Interviewer: The target is the phage gp6-like head-tail connector protein: MDKEHIVNQVKLLIPNNNENPDYDKIIDFTVDKIMNDIANYCNIPIDELPNELSTVVVNMTVQAIKVNGFLDGESATNIQSLNEGDTSVTFKPMSDIYLALQGLNPITDNYTNILNNFRRLPE

The starting minibinder is: SFNYPMTLEQAEQLYQDYKDTFDLAVEQYEKTGNPEVYELVKIYREARDLALDEMFRVMREENQ

Computed backbone of the complex, before any changes:
């Protein structure tokens, strides 16, 4: 499974509409987390993940980002500042996102039935 | 339990996850007309429909 392809598909579904400066990092780290967790669950080297799982990987990545609000920002809008071009948006700091990714358990019971079809037994 | 049993709750959640991604793909295609996004619409339509079929299969088994 090609990580760059997964990242591109996630970006098509969640474009950077809010102009988050950490957008690329957030997508990249979330895809890494999801792919590593699936690889470990299936006992498959990450570069050998079947392409049949790409739909699952993209879906889990999108859900993780949206449910946890990793790309969300809060606008502080002042009408006077807006007229002078001063608009501010505050995004979550990367340290908070990184901690959330470390604690994320993305493989829930609803995915294990799919993933069990791909699990490899150790020799 | 066994490796393959899916409860109705699990099947409903899987269906909802794929439906949400399908709806997102449709939204992005309506905004952009990007044929690469249209491929994602087709992919997640099929995933959603398969999850729905699985949900109905589980319902029939629980009603027996």
């Amino acid at each position: 499974m090609d990580k760059e392809h997964i990242v591109n598909q996630v970006k098509l579904l969640i474009p950077n509409n809010n102009e988050n400066p950490d957008y690329d990092k957030i997508i990249d780290f979330t895809v890494d987390k999801i792919m590593n967790d699936i690889a470990n669950y299936c006992n498959i080297p990450i570069d050998e993940l079947p392409n049949e799982l790409s739909t699952v990987v993209v879906n889990m990545t999108v859900q993780a980002i949206k449910v946890n609000g990793f790309l969300d920002g809060e606008s502080a809008t002042n009408i006077q500042s807006l007229n002078e071009g001063d608009t501010s948006v505050t995004f979550k700091p990367m340290s908070d996102i990184y901690l959330a990714l470390q604690g994320l358990n993305p493989i829930t019971d609803n995915y294990t039935n799919i993933l069990n079809n791909f699990r490899r037994l150790p020799e | 339990s066994f490796n393959y049993p899916m409860t109705l709750e699990q099947a409903e959640q899987l269906y909802q996850d794929y439906k949400d991604t399908f709806d997102l793909a449709v939204e992005q295609y309506e905004k952009t007309g990007n044929p690469e996004v249209y491929e994602l619409v087709k992919i997640y339509r099929e995933a959603r429909d398969l999850a729905l079929d699985e949900m109905f299969r589980v319902m029939r088994e629980e009603n027996q």

Designer: All structures and binding effects here are computed predictions, not experimental measurements.

Interviewer: The first variant changes the binder's Y to L at position 4, Y to K at 18 and E to L at 36. Y18 rests on target N59, while Y4 grazes target N113 and N117, and E36 target L12. What happens?

Designer: Together they are expected to hurt badly. No reliable bound pose emerges, and the blame can't be divided.

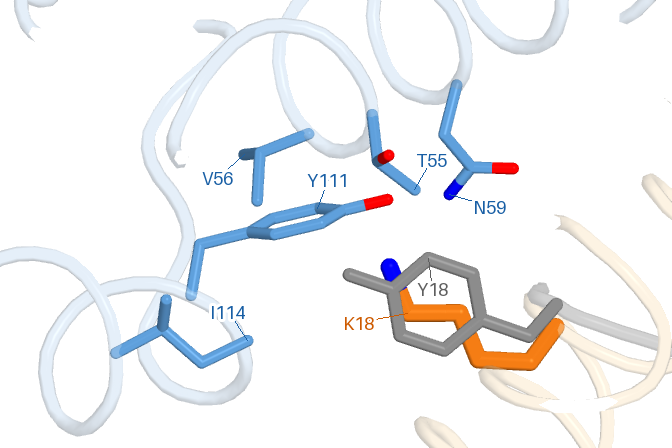
Y to K at 18, overlaid on the earlier pose near target N59 and Y111, with old side chain gray, new orange and target blue. The close-ups each come from a single predicted structure, whose polar contacts are dashed; a bond that most other predictions lack is treated as absent in the text.

Interviewer: What about I to F at position 43, which lies against target T55?

Designer: That should hurt severely. The binder has no convincing placement, perhaps because a rigid ring doesn't fit there.

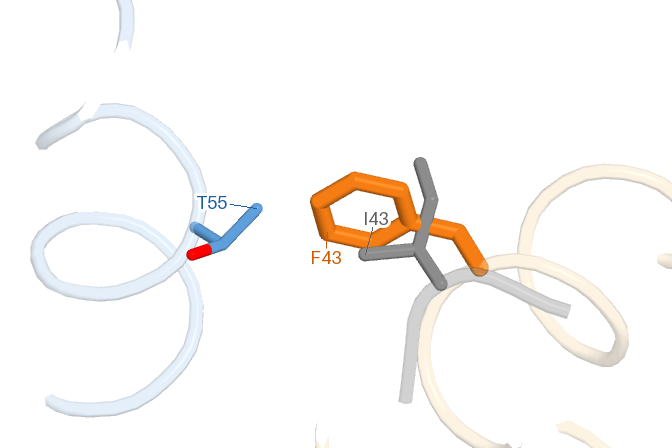
I to F at 43, beside target T55.

Interviewer: And Y to N at 18, the residue resting on target N59?

Designer: It is expected to hurt. N18 hydrogen-bonds to N59, but binder I43 loses target T55, and binder Y44 stops packing against N59. The large ring probably supports the surrounding fit.

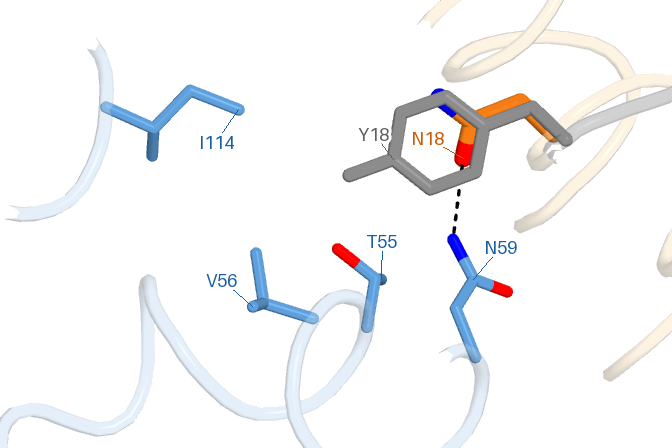
Y to N at 18, near target T55 and N59.

Interviewer: Binder L24, in the first helix, just brushes target L13, V62 and K66. Suppose L becomes K?

Designer: Expect it to hurt greatly, with no dependable pose. A positive charge may sit poorly beside two hydrophobic residues and another lysine.

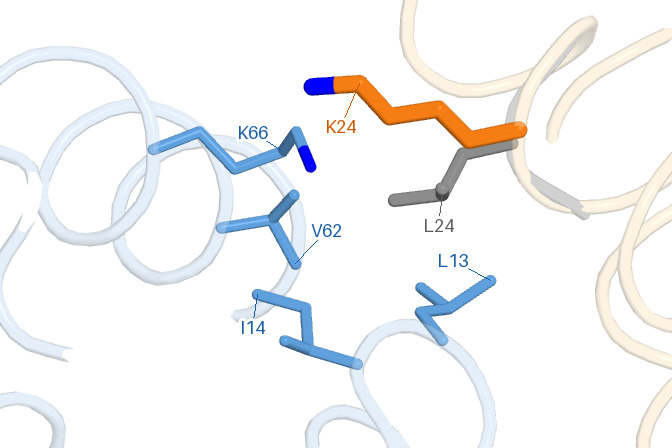
L to K at 24, overlaid on the earlier pose near target L13, V62 and K66.

Interviewer: And L to F at that position?

Designer: This is predicted to hurt too, though less. F24 packs against target V62 and K66, so the contacts don't explain the decline.

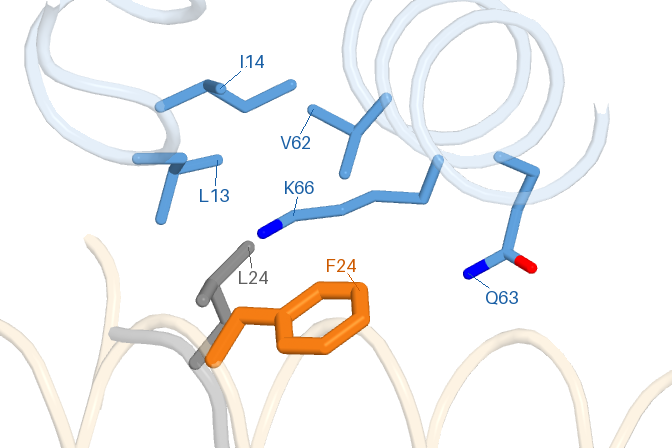
L to F at 24, near target V62 and K66.

Interviewer: Next come Q to N at 13, A to V at 25 and Y to F at 44. Q13 lies on target N110, and A25 skims target L13. Y44 covers target T55, V58 and N59, hydrogen-bonding to the T55 backbone.

Designer: The set is expected to hurt a lot. V25 settles against target L13, but F44 keeps only its packing on T55 and V58. Target N110 barely meets binder N13 and loses its contacts with binder Q10 and D17. That loosening may matter, though no single change is isolated.

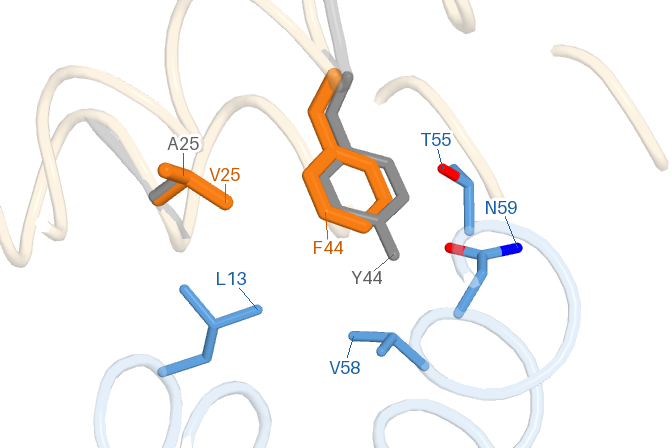
Y to F at 44 and A to V at 25, near target L13, T55 and V58.

Interviewer: How about Y to F at 4, Q to Y at 28 and K to A at 31? Q28 leans on target L13 and P15, while Y4 grazes target N113 and N117, and K31 target N17.

Designer: They should hurt heavily, leaving no credible pose. Tyrosine might be too bulky at 28, but either companion could be responsible.

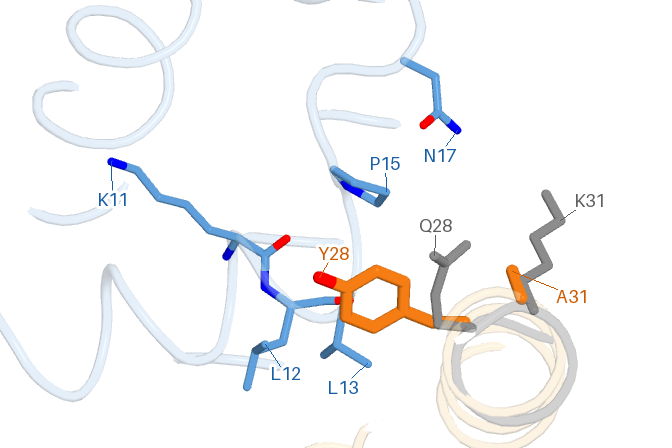
Q to Y at 28 and K to A at 31, overlaid on the earlier pose near target P15 and N17.

Interviewer: Take M to A at 6, Q to N at 13 and V to L at 37. The originals contact target N113, N110 and L12, respectively.

Designer: Little difference is expected, so they aren't kept. A6 hardly reaches N113, while the other two retain their partners. Binder E36 gains target L12 as binder Q10 loses N110, so gains and losses may cancel.

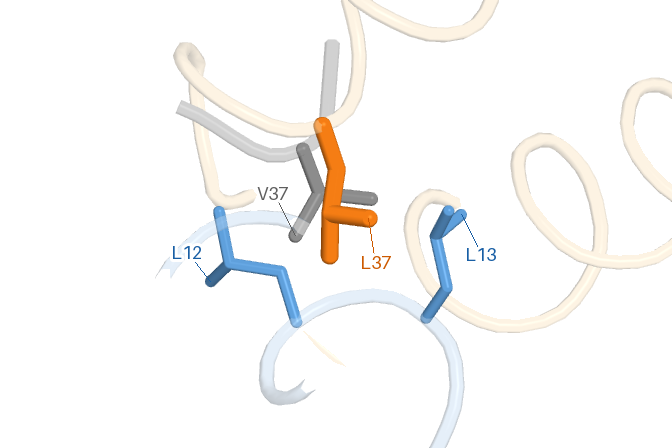
V to L at 37, beside target L12 and L13.

Interviewer: Now N to Y at 3, L to Q at 14 and Q to Y at 28? N3 brushes target N116, L14 nestles against target Y111 and I114, and Q28 against target L13 and P15.

Designer: The prediction is that they hurt badly, with no trustworthy pose. Putting a polar residue on the hydrophobic patch at 14 is one suspect, and the recurring Y28 another.

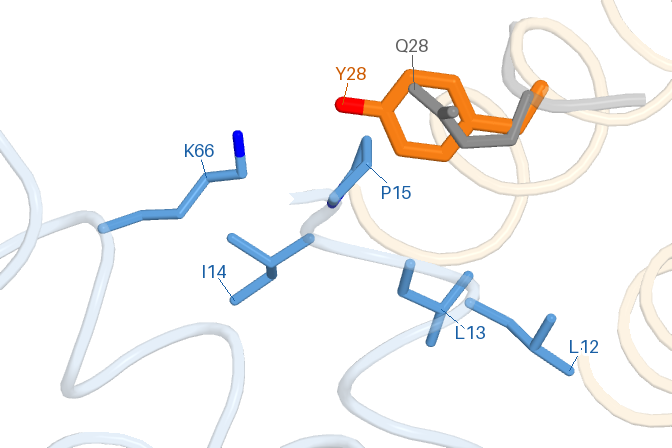
Q to Y at 28, near target L13 and P15.

Interviewer: Binder L40, in the second helix, sits against target Q9, L12 and L13. What does L to F do?

Designer: It is expected to hurt severely. The complex has no clear arrangement, suggesting that this spot fits leucine too snugly to take a ring.

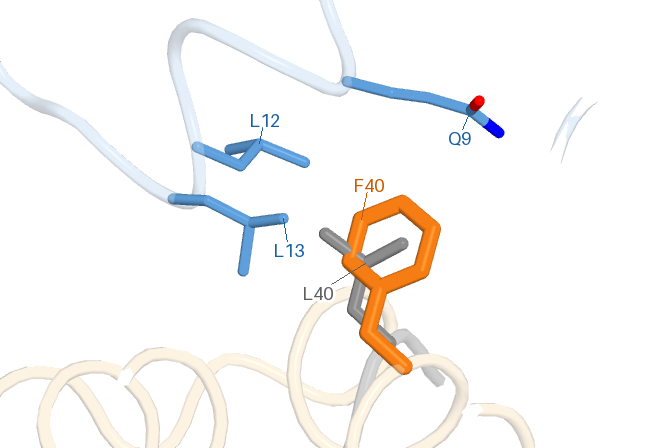
L to F at 40, near target Q9, L12 and L13.

Interviewer: And D to S at 17? The aspartate touches target Q63 and hydrogen-bonds to target N110 and Y111.

Designer: That is expected to help, and it becomes the best design so far. S17 hydrogen-bonds to target N59, Q63 and Y111, and binder Y4 gains a backbone hydrogen bond with target N113. A small hydroxyl group probably fits among these neutral polar residues without the cost of burying a charge.

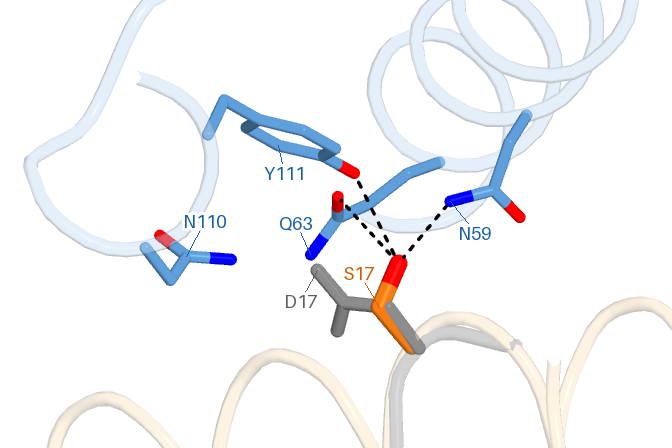
D to S at 17, among target N59, Q63, N110 and Y111.

Interviewer: Building on S17, consider P to K at 5, A to I at 25 and Q to M at 28. P5 grazes target N113, A25 grazes target L13, and Q28 lies on target L13 and P15.

Designer: These should hurt greatly, and no firm pose appears. Crowding near L13 or a floppier binder loop could each contribute.

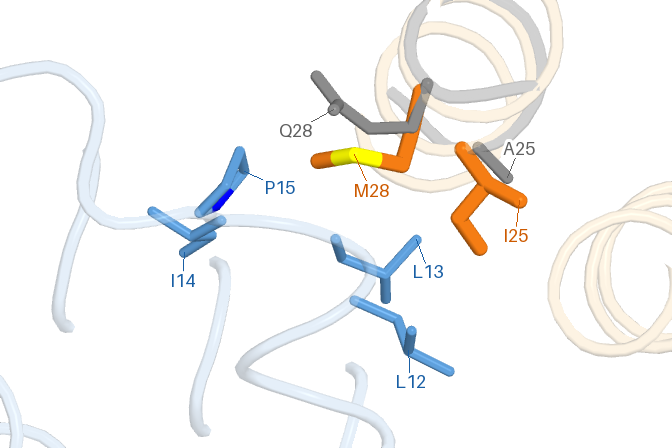
Q to M at 28 and A to I at 25, overlaid on the earlier pose near target L13 and P15.

Interviewer: What of Q to K at 13, Y to F at 44 and E to L at 62? Q13 rests on target N110, and E62 has no steady partner. Y44 packs against target T55, V58 and N59, with hydrogen bonds to backbone at T55 and N59.

Designer: The combination is expected to help, and joins S17 in the best design so far. K13 and F44 preserve the packing, L62 stays off the target, and S17 loses its bond to target Q63. The tyrosine hydroxyl seems dispensable here, but the contacts don't explain the gain. F44 also appeared in a much poorer variant, so it can't take the credit.

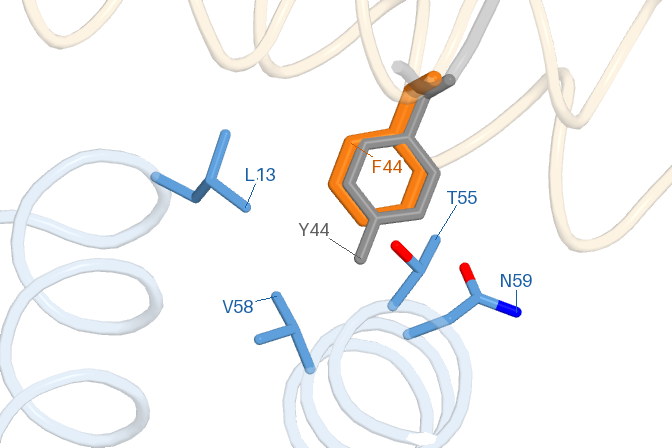
Y to F at 44, beside target T55, V58 and N59.

Interviewer: From there, F to H at 44, the ring covering target T55, V58 and N59?

Designer: Expect that to hurt. H44 holds only V58, although binder L14 gains target N110 and binder Y18 gains target I114. A smaller, more polar ring probably covers this patch less well.

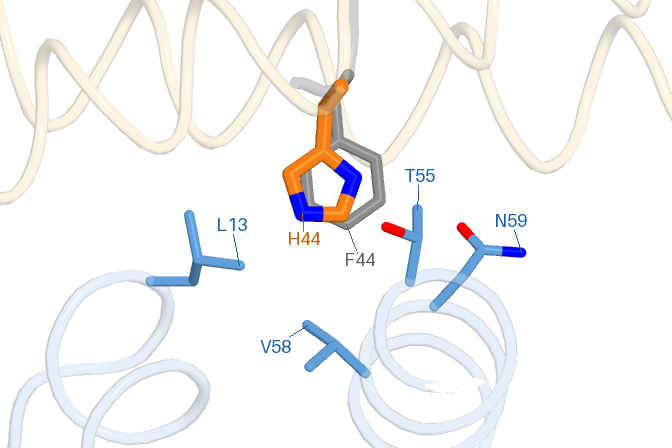
F to H at 44, near target T55, V58 and N59.

Interviewer: And R to K at 57, which has no lasting target contact?

Designer: No real effect is predicted, so R57 stays. Lysine keeps the charge and likewise makes no steady contact.

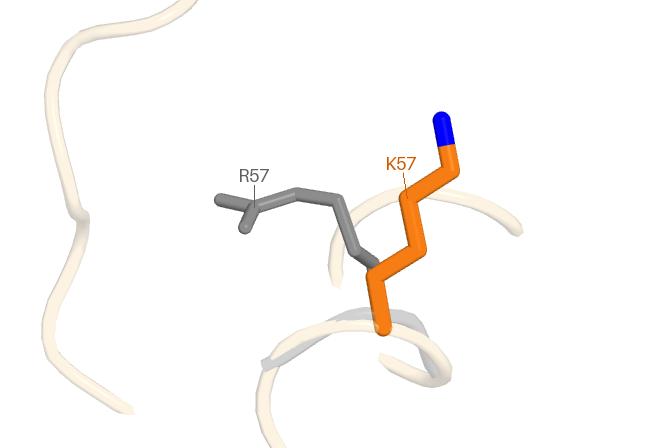
R to K at 57, with no target residue close enough to draw.

Interviewer: Consider P to L at 5, T to I at 21 and F to L at 44. P5's backbone hydrogen-bonds to target N113, T21 bonds to target N59 and Q63, and F44 covers target T55, V58 and N59.

Designer: They are expected to hurt a great deal. L5 disengages, I21 trades hydrogen bonds for packing on target L13, N59 and V62, and L44 shifts to L13. Binder I43 loses T55 too. The new hydrophobic contacts apparently can't replace what is lost.

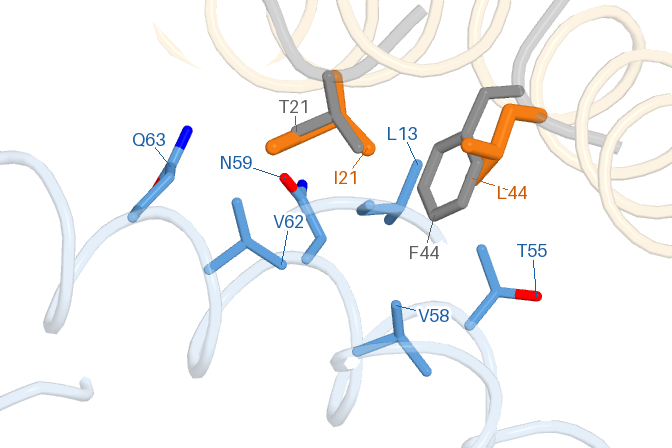
T to I at 21 and F to L at 44, near target L13, N59 and V62.

Interviewer: What about S to L at 1, N to H at 3 and V to F at 37? S1 hydrogen-bonds to target N117, which N3 brushes, and V37 contacts target L12.

Designer: That trio should hurt sharply. L1 only grazes N117, H3 skims target N116 and N117, and F37 stays on L12. Binder Y18 and E36 gain target I114 and L12, respectively, while binder Q28 loses target L13. The lost bonds at position 1 or the added bulk at 37 may be responsible.

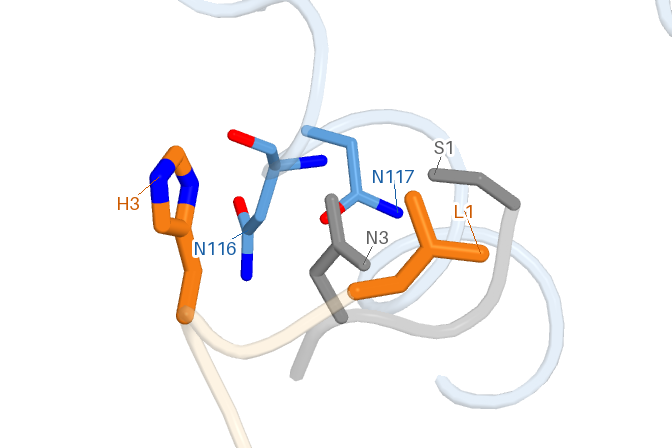
S to L at 1 and N to H at 3, with the old binder overlaid on the new pose near target N116 and N117.

Interviewer: And L to Y at 14, E to P at 36 and L to H at 40? L14 meets target Y111 and I114, E36 grazes target L12, and L40 meets target Q9, L12 and L13.

Designer: These are expected to hurt badly. Y14 adds target N110 and P36 still grazes L12, but H40 loses L12. Histidine may suit that hydrophobic spot poorly, and proline may disturb the helix.

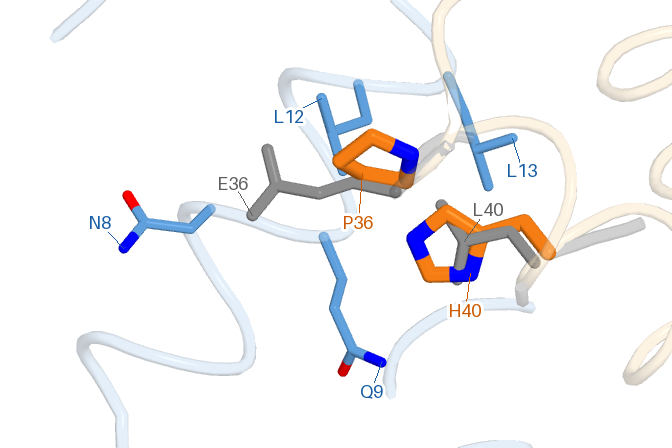
L to H at 40 and E to P at 36, near target Q9, L12 and L13.

Interviewer: Which design comes out best overall?

Designer: The one carrying K13, S17, F44 and L62, predicted to bind better than the start: SFNYPMTLEQAEKLYQSYKDTFDLAVEQYEKTGNPEVYELVKIFREARDLALDEMFRVMRELNQ

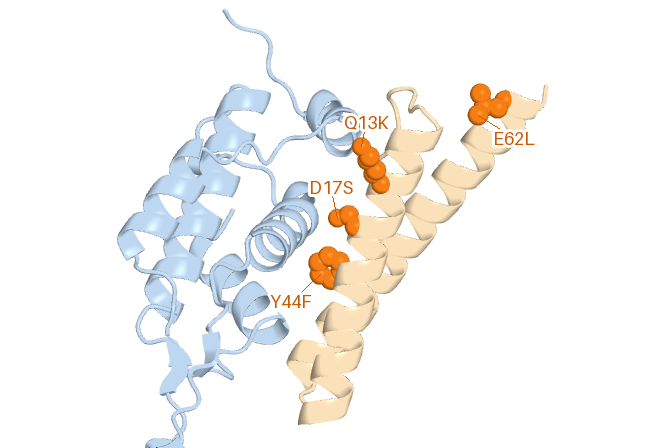
The final complex, target pale blue and binder pale orange, with side chains that differ from the start as orange spheres.

Interviewer: So what does this target want from a binder?

Designer: The predictions favor small hydroxyl side chains at binder 17 and 21, facing target N59 and Q63, with large aromatic rings at 18 and 44 around target N59 and V58. They favor aliphatic residues at 24 and 40, against target L13, and at 43, against target T55. With less direct evidence, they support keeping binder L14 on target Y111 and I114, binder Q28 by target P15, and the opening loop's hydrogen bonds to target N113 and N117.

They argue against phenylalanine at 24, 40 or 43, lysine at 24, aspartate at 17, and smaller polar replacements at 18 or 44.